# Fitting a minibinder to a TfoX domain

The starting design is a 92-residue, three-helix minibinder set against a TfoX domain-containing protein from Pseudomonadota.

Target sequence, possibly one domain of the protein: MATDTSEIAHLLELFELPVPLSARRMFGGWGVYAGGLMFAAVIDGELLLKTDEQTRERFGAAGCGPFMYRMRGREQPMSYWSVPAEALDSAEAMRPWLRLALEAAERKRAAGPRRRRSR

Starting binder: MSLEDQATVLHIEALRLLRELKEAEGGMNSKVEQARLAFAMIMRYIYEAIDEAKEGGDPEEIRRKAERVRRRFERLKREVEREIERARRRNQ

Every structure and effect on binding here is computed, not measured.

The binder's second helix makes most of the contacts, running from target Phe27 and Met38 across Ile43, Met78 and Phe67 to Tyr69 and Arg70. Its third helix also meets target Phe27, while its first touches target Met71.

Each step makes substitutions in the parent, the best binder so far. Only improvements are carried forward.

## Step 1

Binder Arg36 touches target Met78, Ala40 touches target Tyr69, and Arg44 lies along target Phe67, Met68 and Tyr69. Binder Glu25 has no steady partner. Does binding get worse or better with Glu25 to Asp, Arg36 to Asn, Ala40 to Trp and Arg44 to Ile?

Prediction: Much worse, most likely. No reliable binding arrangement emerges. Tryptophan may crowd the space alanine occupied, but the four effects cannot be separated.

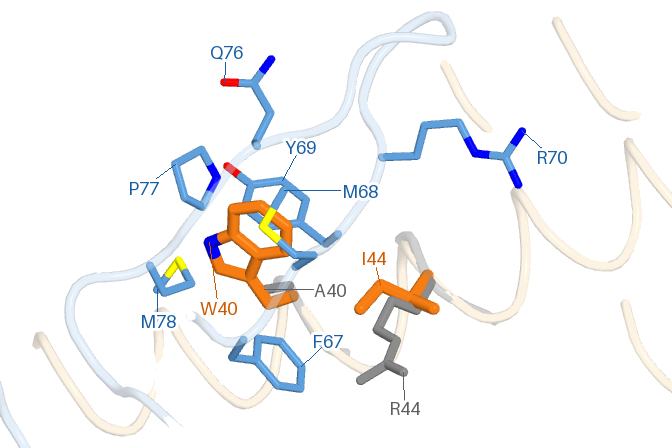
Ala40 to Trp and Arg44 to Ile are overlaid on the parent's pose near target Phe67 and Tyr69, with old side chains gray, new ones orange and target residues blue. Each close-up shows one of several predicted models, with close polar atoms joined by dashes; only those that persist from model to model count as bonds in the text.

## Step 2

Binder Tyr47 rests against target Arg70 and hydrogen-bonds to the backbone of target Arg72. What is the effect of Tyr47 to Phe on binding?

Prediction: Neutral. The ring still meets target Arg70, and binder Arg44 gains a salt bridge to target Glu46. The hydroxyl appears dispensable.

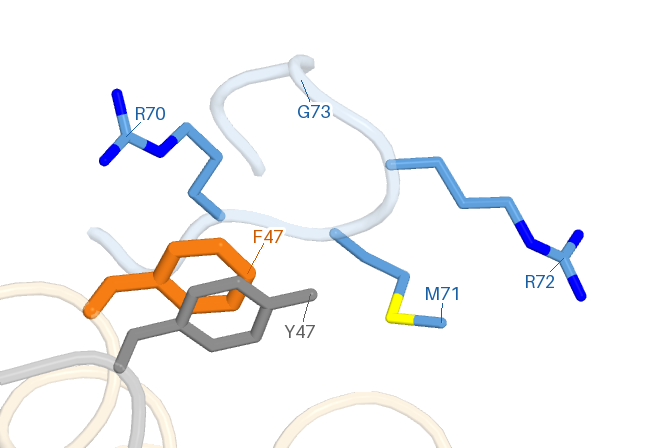
Tyr47 to Phe is shown beside target Arg70 and Arg72.

## Step 3

Binder Gln34 hydrogen-bonds to target Tyr33 and the backbones of target Arg24 and Met26, while touching target Phe27, Gly31 and Met38. Binder Ala35 and Ala38 meet target Phe27; binder Asn91 has no lasting contact. Do Gln34 to Ile, Ala35 to Met, Ala38 to Met and Asn91 to Lys compromise recognition?

Prediction: Yes, severely. The binder cannot be placed with confidence. Two methionines may overfill the space around target Phe27, though neither is tested alone.

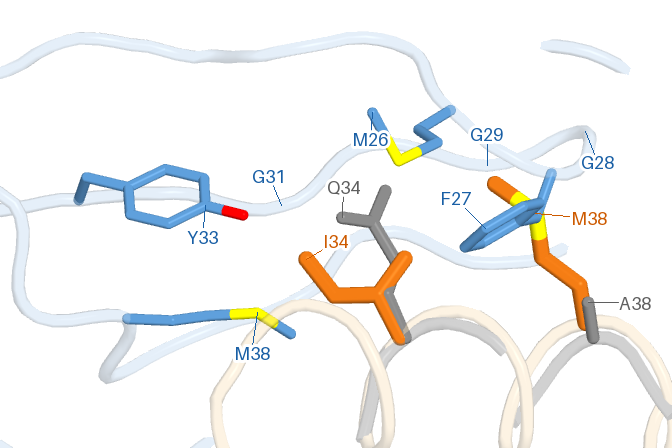
Gln34 to Ile and Ala38 to Met are overlaid on the parent's pose near target Phe27 and Tyr33.

## Step 4

Binder Gln34 makes its hydrogen bonds amid target Met26, Phe27, Tyr33 and Met38. Would the Gln34 to Leu variant bind less well than the parent?

Prediction: No, it would bind better, and it becomes the parent. Leucine nestles against target Met26, Phe27 and Trp30, suggesting that nonpolar packing outweighs the lost hydrogen bonds. Elsewhere, binder Arg44 pairs with target Glu46 and binder Tyr45 meets target Asp44.

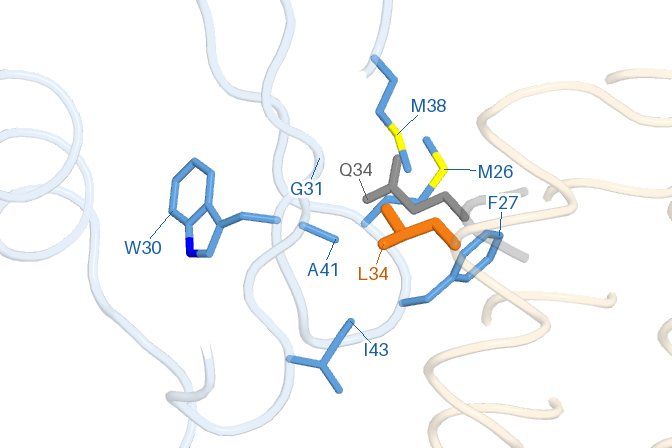
Gln34 to Leu is shown among target Met26, Phe27 and Trp30.

## Step 5

Binder His11, on the first helix, touches target Met71. Is binding worse or better with His11 to Arg?

Prediction: Most likely neither. Arginine keeps that contact, perhaps because its hydrocarbon stem stands in for the ring.

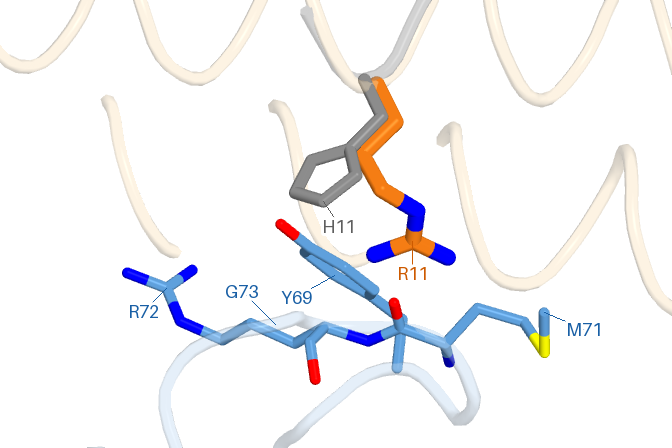
His11 to Arg appears near target Tyr69 and Met71.

## Step 6

Binder Arg44 pairs with target Glu46 and touches target Phe67. Binder Tyr47 meets target Arg70, while binder Leu76 and Glu83 flank target Phe27. What is the effect of Arg44 to Thr, Tyr47 to Phe, Leu76 to Arg and Glu83 to Asp?

Prediction: Strongly negative. No dependable complex results. Phe47 is tolerated in step 2, so suspicion falls on the others, especially the charge replacing leucine beside the target's aromatic ring.

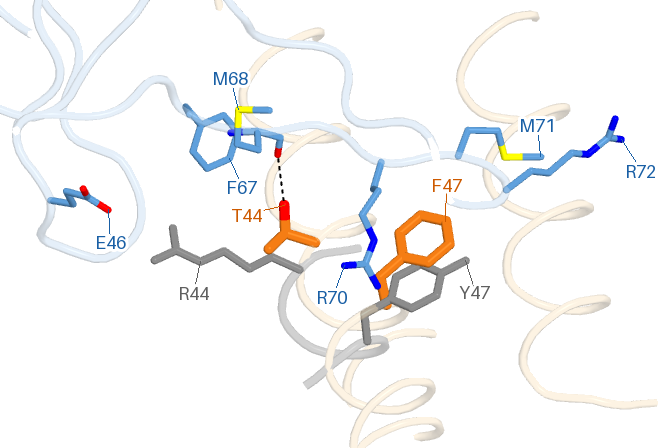
Arg44 to Thr and Tyr47 to Phe appear with target Glu46, Phe67 and Arg70.

## Step 7

Binder Leu37 sits among target Ile43, Phe67, Met78 and Tyr80. Binder Leu76, Glu79 and Val80 surround target Phe27. Is recognition compromised by Leu37 to Gln, Leu76 to Phe, Glu79 to Lys and Val80 to Gly?

Prediction: Yes, greatly. The binder's placement becomes uncertain. Two hydrophobic patches are probably disturbed together, one by a polar amide and the other by reshaping the third helix's face.

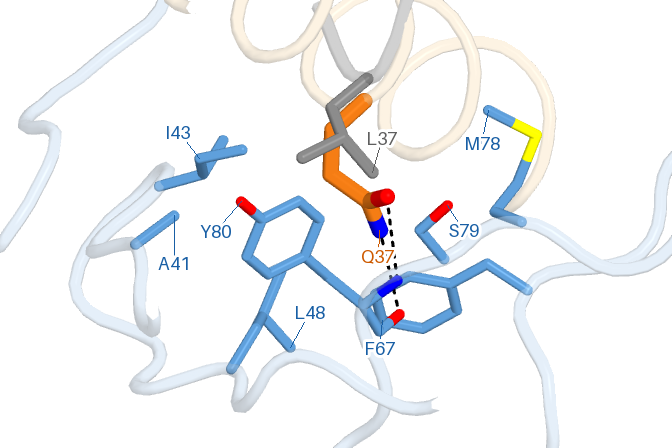
Leu37 to Gln is shown among target Ile43, Phe67 and Tyr80.

## Step 8

Binder Asp51, late in the second helix, forms a salt bridge with target Arg70. Would Asp51 to Ala weaken binding?

Prediction: No, the variant would bind about as well. Alanine loses the contact. A salt bridge at the rim may add little because water competes for both charges.

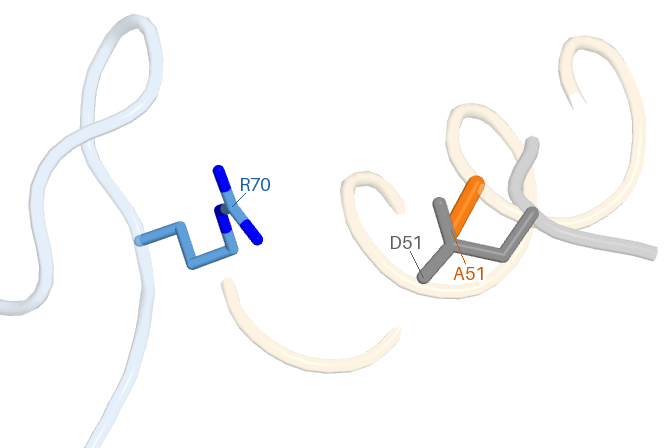
Asp51 to Ala appears beside target Arg70.

## Step 9

Binder Leu37 occupies the pocket lined by target Ile43, Phe67, Met78 and Tyr80. Does Leu37 to Lys make binding worse or better?

Prediction: Far worse, most likely. This substitution alone leaves no convincing pose. Burying a charge among nonpolar side chains is probably too costly, which also casts suspicion on the polar glutamine of step 7.

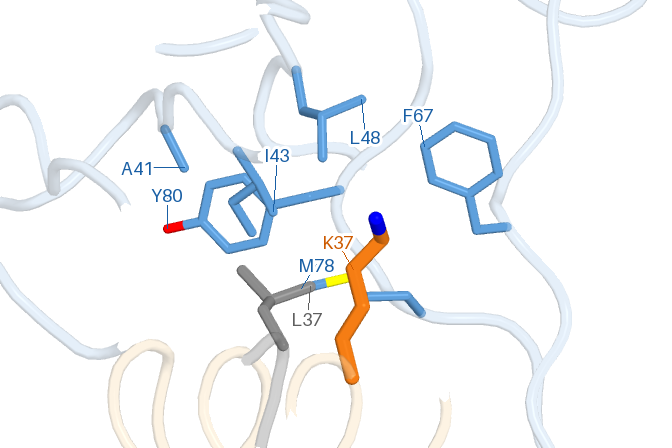
Leu37 to Lys is shown with target Ile43, Met78 and Tyr80.

## Step 10

Binder Ala38 and Glu79 touch target Phe27. Binder Ala40 meets target Phe67 and Tyr69, and binder Arg44 meets target Glu46 and Phe67. What effect do Ala38 to Ile, Ala40 to Phe, Arg44 to Pro and Glu79 to Gln have on binding?

Prediction: Sharply negative. Binder Ile38 and Gln79 still contact target Phe27, and Ile38 adds target Ile43. However, binder Phe40 switches to target Met71, Pro44 has no steady partner, and binder Tyr45 leaves target Asp44. Proline may distort the helix, and the added bulk may contribute.

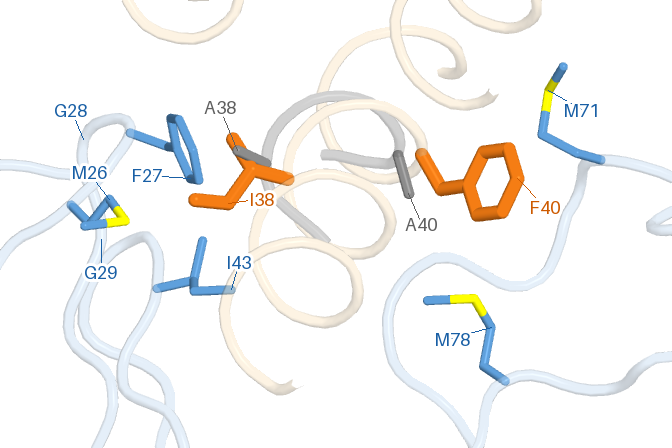
Ala40 to Phe and Ala38 to Ile appear with target Phe27, Ile43 and Met71.

## Step 11

Binder Leu21 grazes target Phe27, which binder Glu79 also contacts. Binder Arg36 meets target Met78, and binder Met41 lies against target Ile43, Asp44 and Phe67. Do Leu21 to Pro, Arg36 to Glu, Met41 to Arg and Glu79 to Phe impair recognition?

Prediction: Yes, badly. No trustworthy arrangement is found. Proline in the first helix and a charge on the hydrophobic patch are both plausible causes.

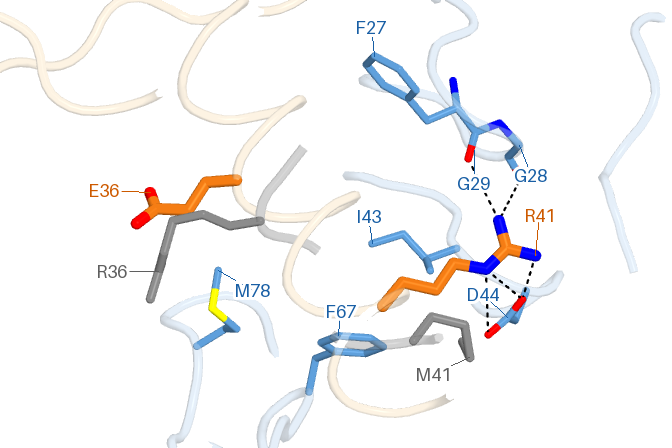
Met41 to Arg and Arg36 to Glu appear near target Ile43, Phe67 and Met78.

## Step 12

Binder Tyr45 leans on target Asp44 and hydrogen-bonds to it. Would the Tyr45 to Ala variant bind less well?

Prediction: No, about as well. Both interactions vanish, suggesting that this polar contact contributes little.

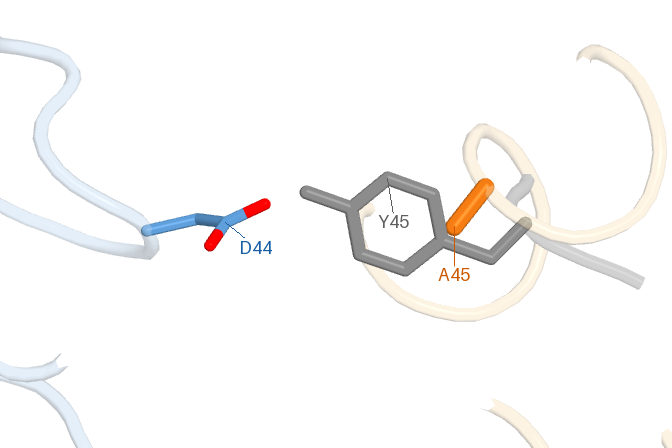
Tyr45 to Ala is shown beside target Asp44.

## Step 13

Binder Arg44 forms a salt bridge with target Glu46 and touches target Phe67. Does binding get worse or better with Arg44 to Gly?

Prediction: Most likely neither. Glycine loses both contacts, and binder Leu34 loses some packing. New hydrogen bonds from binder His11 and Ser30 to target Tyr69 and Tyr33, respectively, may compensate. Losing this arginine therefore seems insufficient to explain steps 1, 6 and 10.

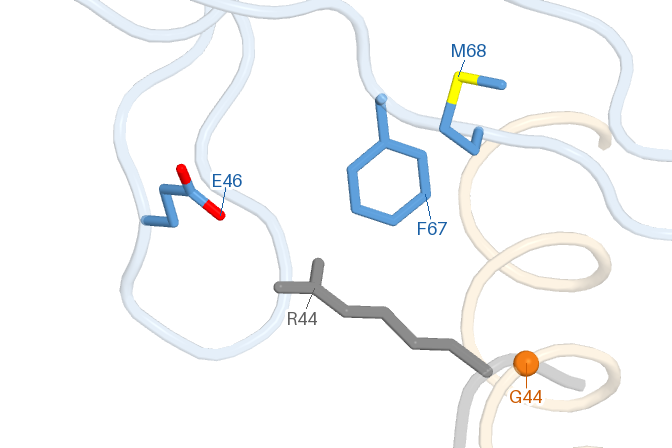
Arg44 to Gly appears near target Glu46 and Phe67.

## Step 14

Binder Leu15 and Leu21 only brush target Met71 and Phe27, respectively, while binder Ala38 and Glu79 rest against target Phe27. What is the effect of Leu15 to Phe, Leu21 to Thr, Ala38 to Lys and Glu79 to Ala?

Prediction: Heavily negative. The binding geometry is unresolved. A long, charged lysine may not fit beside target Phe27, although the first-helix changes could also disturb the fold.

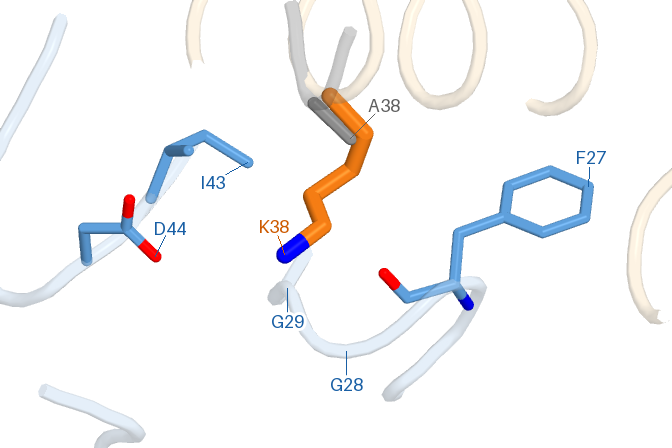
Ala38 to Lys is shown near target Phe27 and Ile43.

## Step 15

Binder Ala38 sits against Phe27 in a target loop. Does Ala38 to Ser compromise recognition?

Prediction: No, recognition improves, and serine joins Leu34 in the parent. It keeps the packing and adds a hydrogen bond to the backbone of target Phe27, probably because it is small enough to fit without crowding. Binder Thr8, His11 and Tyr47 also gain contacts with target Met71, Tyr69 and Arg72, respectively.

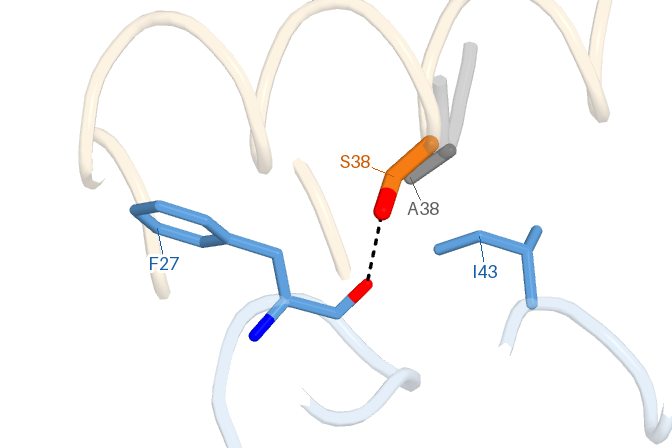
Ala38 to Ser appears with target Phe27 and Ile43.

## Step 16

Binder Arg86, late in the third helix, has no persistent target contact. Would the Arg86 to Ser variant bind less well than the parent?

Prediction: No, about as well. Serine finds no partner either, as expected outside the interface.

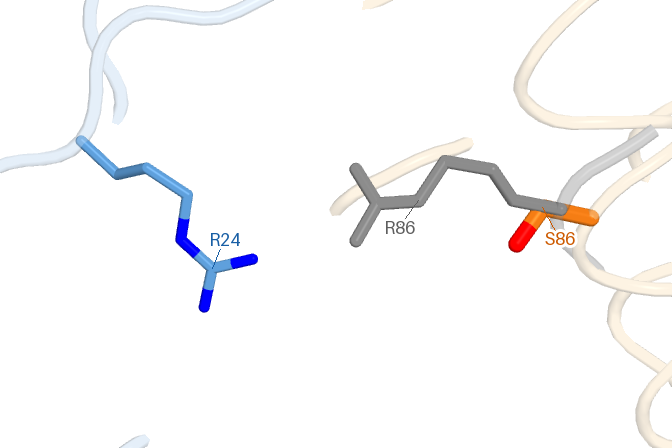
Arg86 to Ser is shown with target Arg24.

## Step 17

Binder Ala35 and Glu83 touch target Phe27, binder Arg36 meets target Met78, and the binder's own Arg72 forms a salt bridge with target Asp44. Is binding worse or better with Ala35 to Met, Arg36 to Trp, Arg72 to Asn and Glu83 to Ile?

Prediction: Much worse, most likely. The binder shifts, and its Met35 and Ile83 miss target Phe27, which its Asn72 now touches. Binder Trp36 retains target Met78 and hydrogen-bonds to target Tyr69, while binder His11 loses that tyrosine. Added bulk may force a poorer fit despite the new contacts.

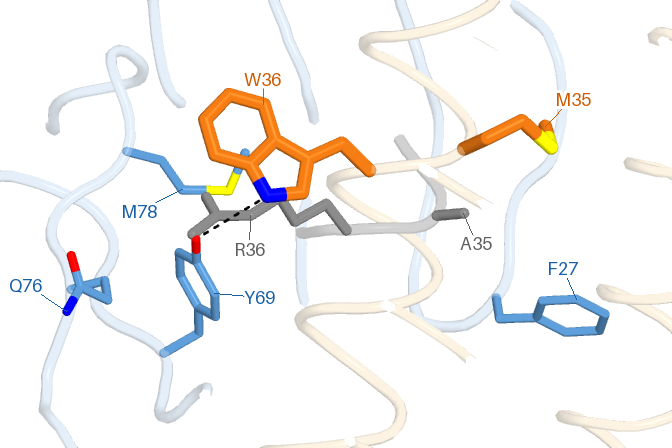
Arg36 to Trp and Ala35 to Met appear with target Phe27, Tyr69 and Met78.

## Step 18

Binder Leu34 contacts target Met26, Phe27 and Trp30, and binder Ala35 and Val80 also meet target Phe27. Binder Leu37 fills the pocket by target Ile43 and Tyr80. What is the effect of Leu34 to Gly, Ala35 to Tyr, Leu37 to Ile and Val80 to Ala?

Prediction: Strongly negative. No credible pose remains. Glycine and alanine likely remove useful packing, while tyrosine may crowd the loop. Whether Ile37 alone would be tolerated is unknown.

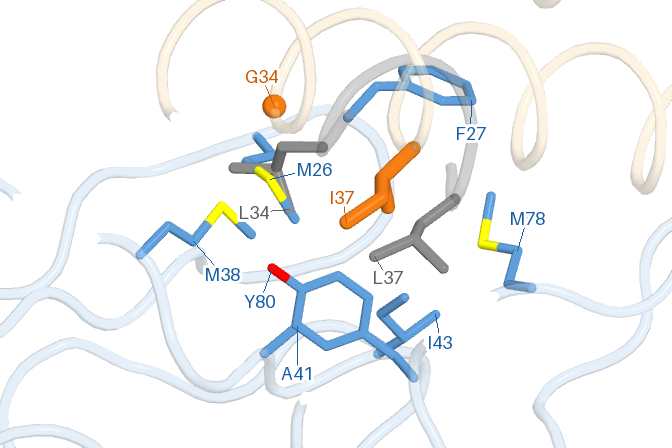
Leu37 to Ile and Leu34 to Gly appear among target Phe27, Ile43 and Tyr80.

## Step 19

Binder Glu4 has no steady partner, and binder His11 touches target Tyr69 and Met71. Binder Lys31 lies on target Met26 and Phe27, near the like charge of target Arg24, while binder Arg36 meets target Met78. Do Glu4 to Leu, His11 to Asn, Lys31 to Val and Arg36 to Met compromise recognition?

Prediction: No, recognition improves, and all four are kept. Binder Leu4 reaches target Arg72, and binder Asn11 preserves a hydrogen bond to target Tyr69. Binder Val31 and Met36 keep their predecessors' packing without the charge. Less repulsion from target Arg24 and a better match to the target's methionines may help, but no single substitution can be credited.

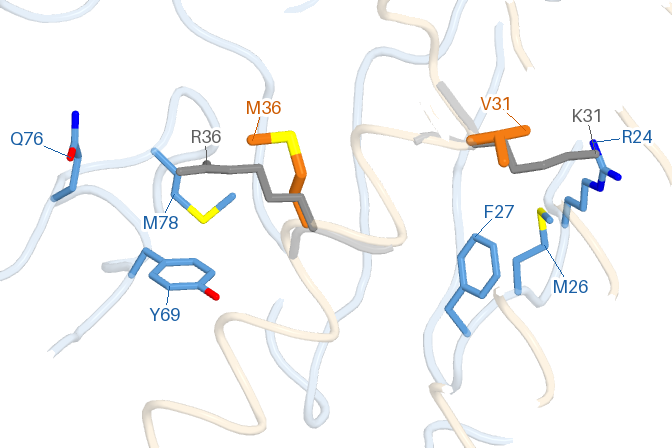
Lys31 to Val and Arg36 to Met appear with target Arg24, Met26 and Met78.

## The resulting design

The step 19 variant is the best overall and is predicted to bind far better than the start, with a confidently modelled interface. It carries Leu4, Asn11, Val31, Leu34, Met36 and Ser38.

Final binder: MSLLDQATVLNIEALRLLRELKEAEGGMNSVVELAMLSFAMIMRYIYEAIDEAKEGGDPEEIRRKAERVRRRFERLKREVEREIERARRRNQ

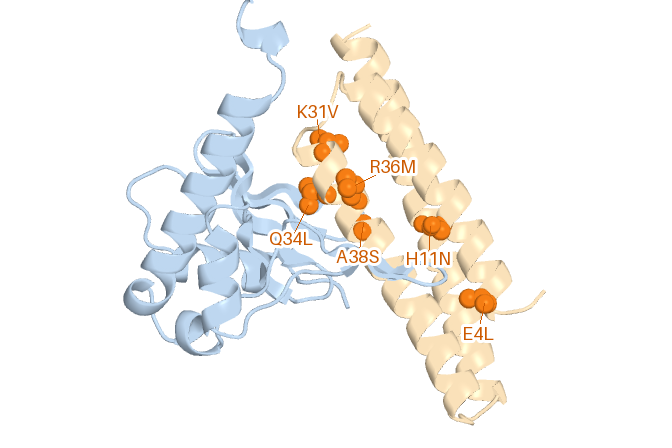
The final complex shows the target in pale blue and the binder in pale orange, with side chains that differ from the start as orange spheres.

## What this target wants

The predictions favor a helix covering two hydrophobic sites. Around target Phe27, they favor leucine at binder position 34 and a small hydrogen-bonding serine at 38, each supported by a single substitution. Binder Ala35, Leu76, Glu79, Val80 and Glu83 complete the enclosure. In the pocket of target Ile43, Phe67, Met78 and Tyr80, they favor keeping nonpolar binder Leu37, with Met41 alongside. Uncharged packing residues at binder positions 31 and 36 are favored as part of a group.

The polar contacts of binder positions 44, 45, 47 and 51 appear individually expendable. The clearest thing to avoid is lysine, and probably any charge, at 37. Combined substitutions also argue, less directly, against bulk at 35, 38 and 40, charge at 41 and 76, and proline within the helices.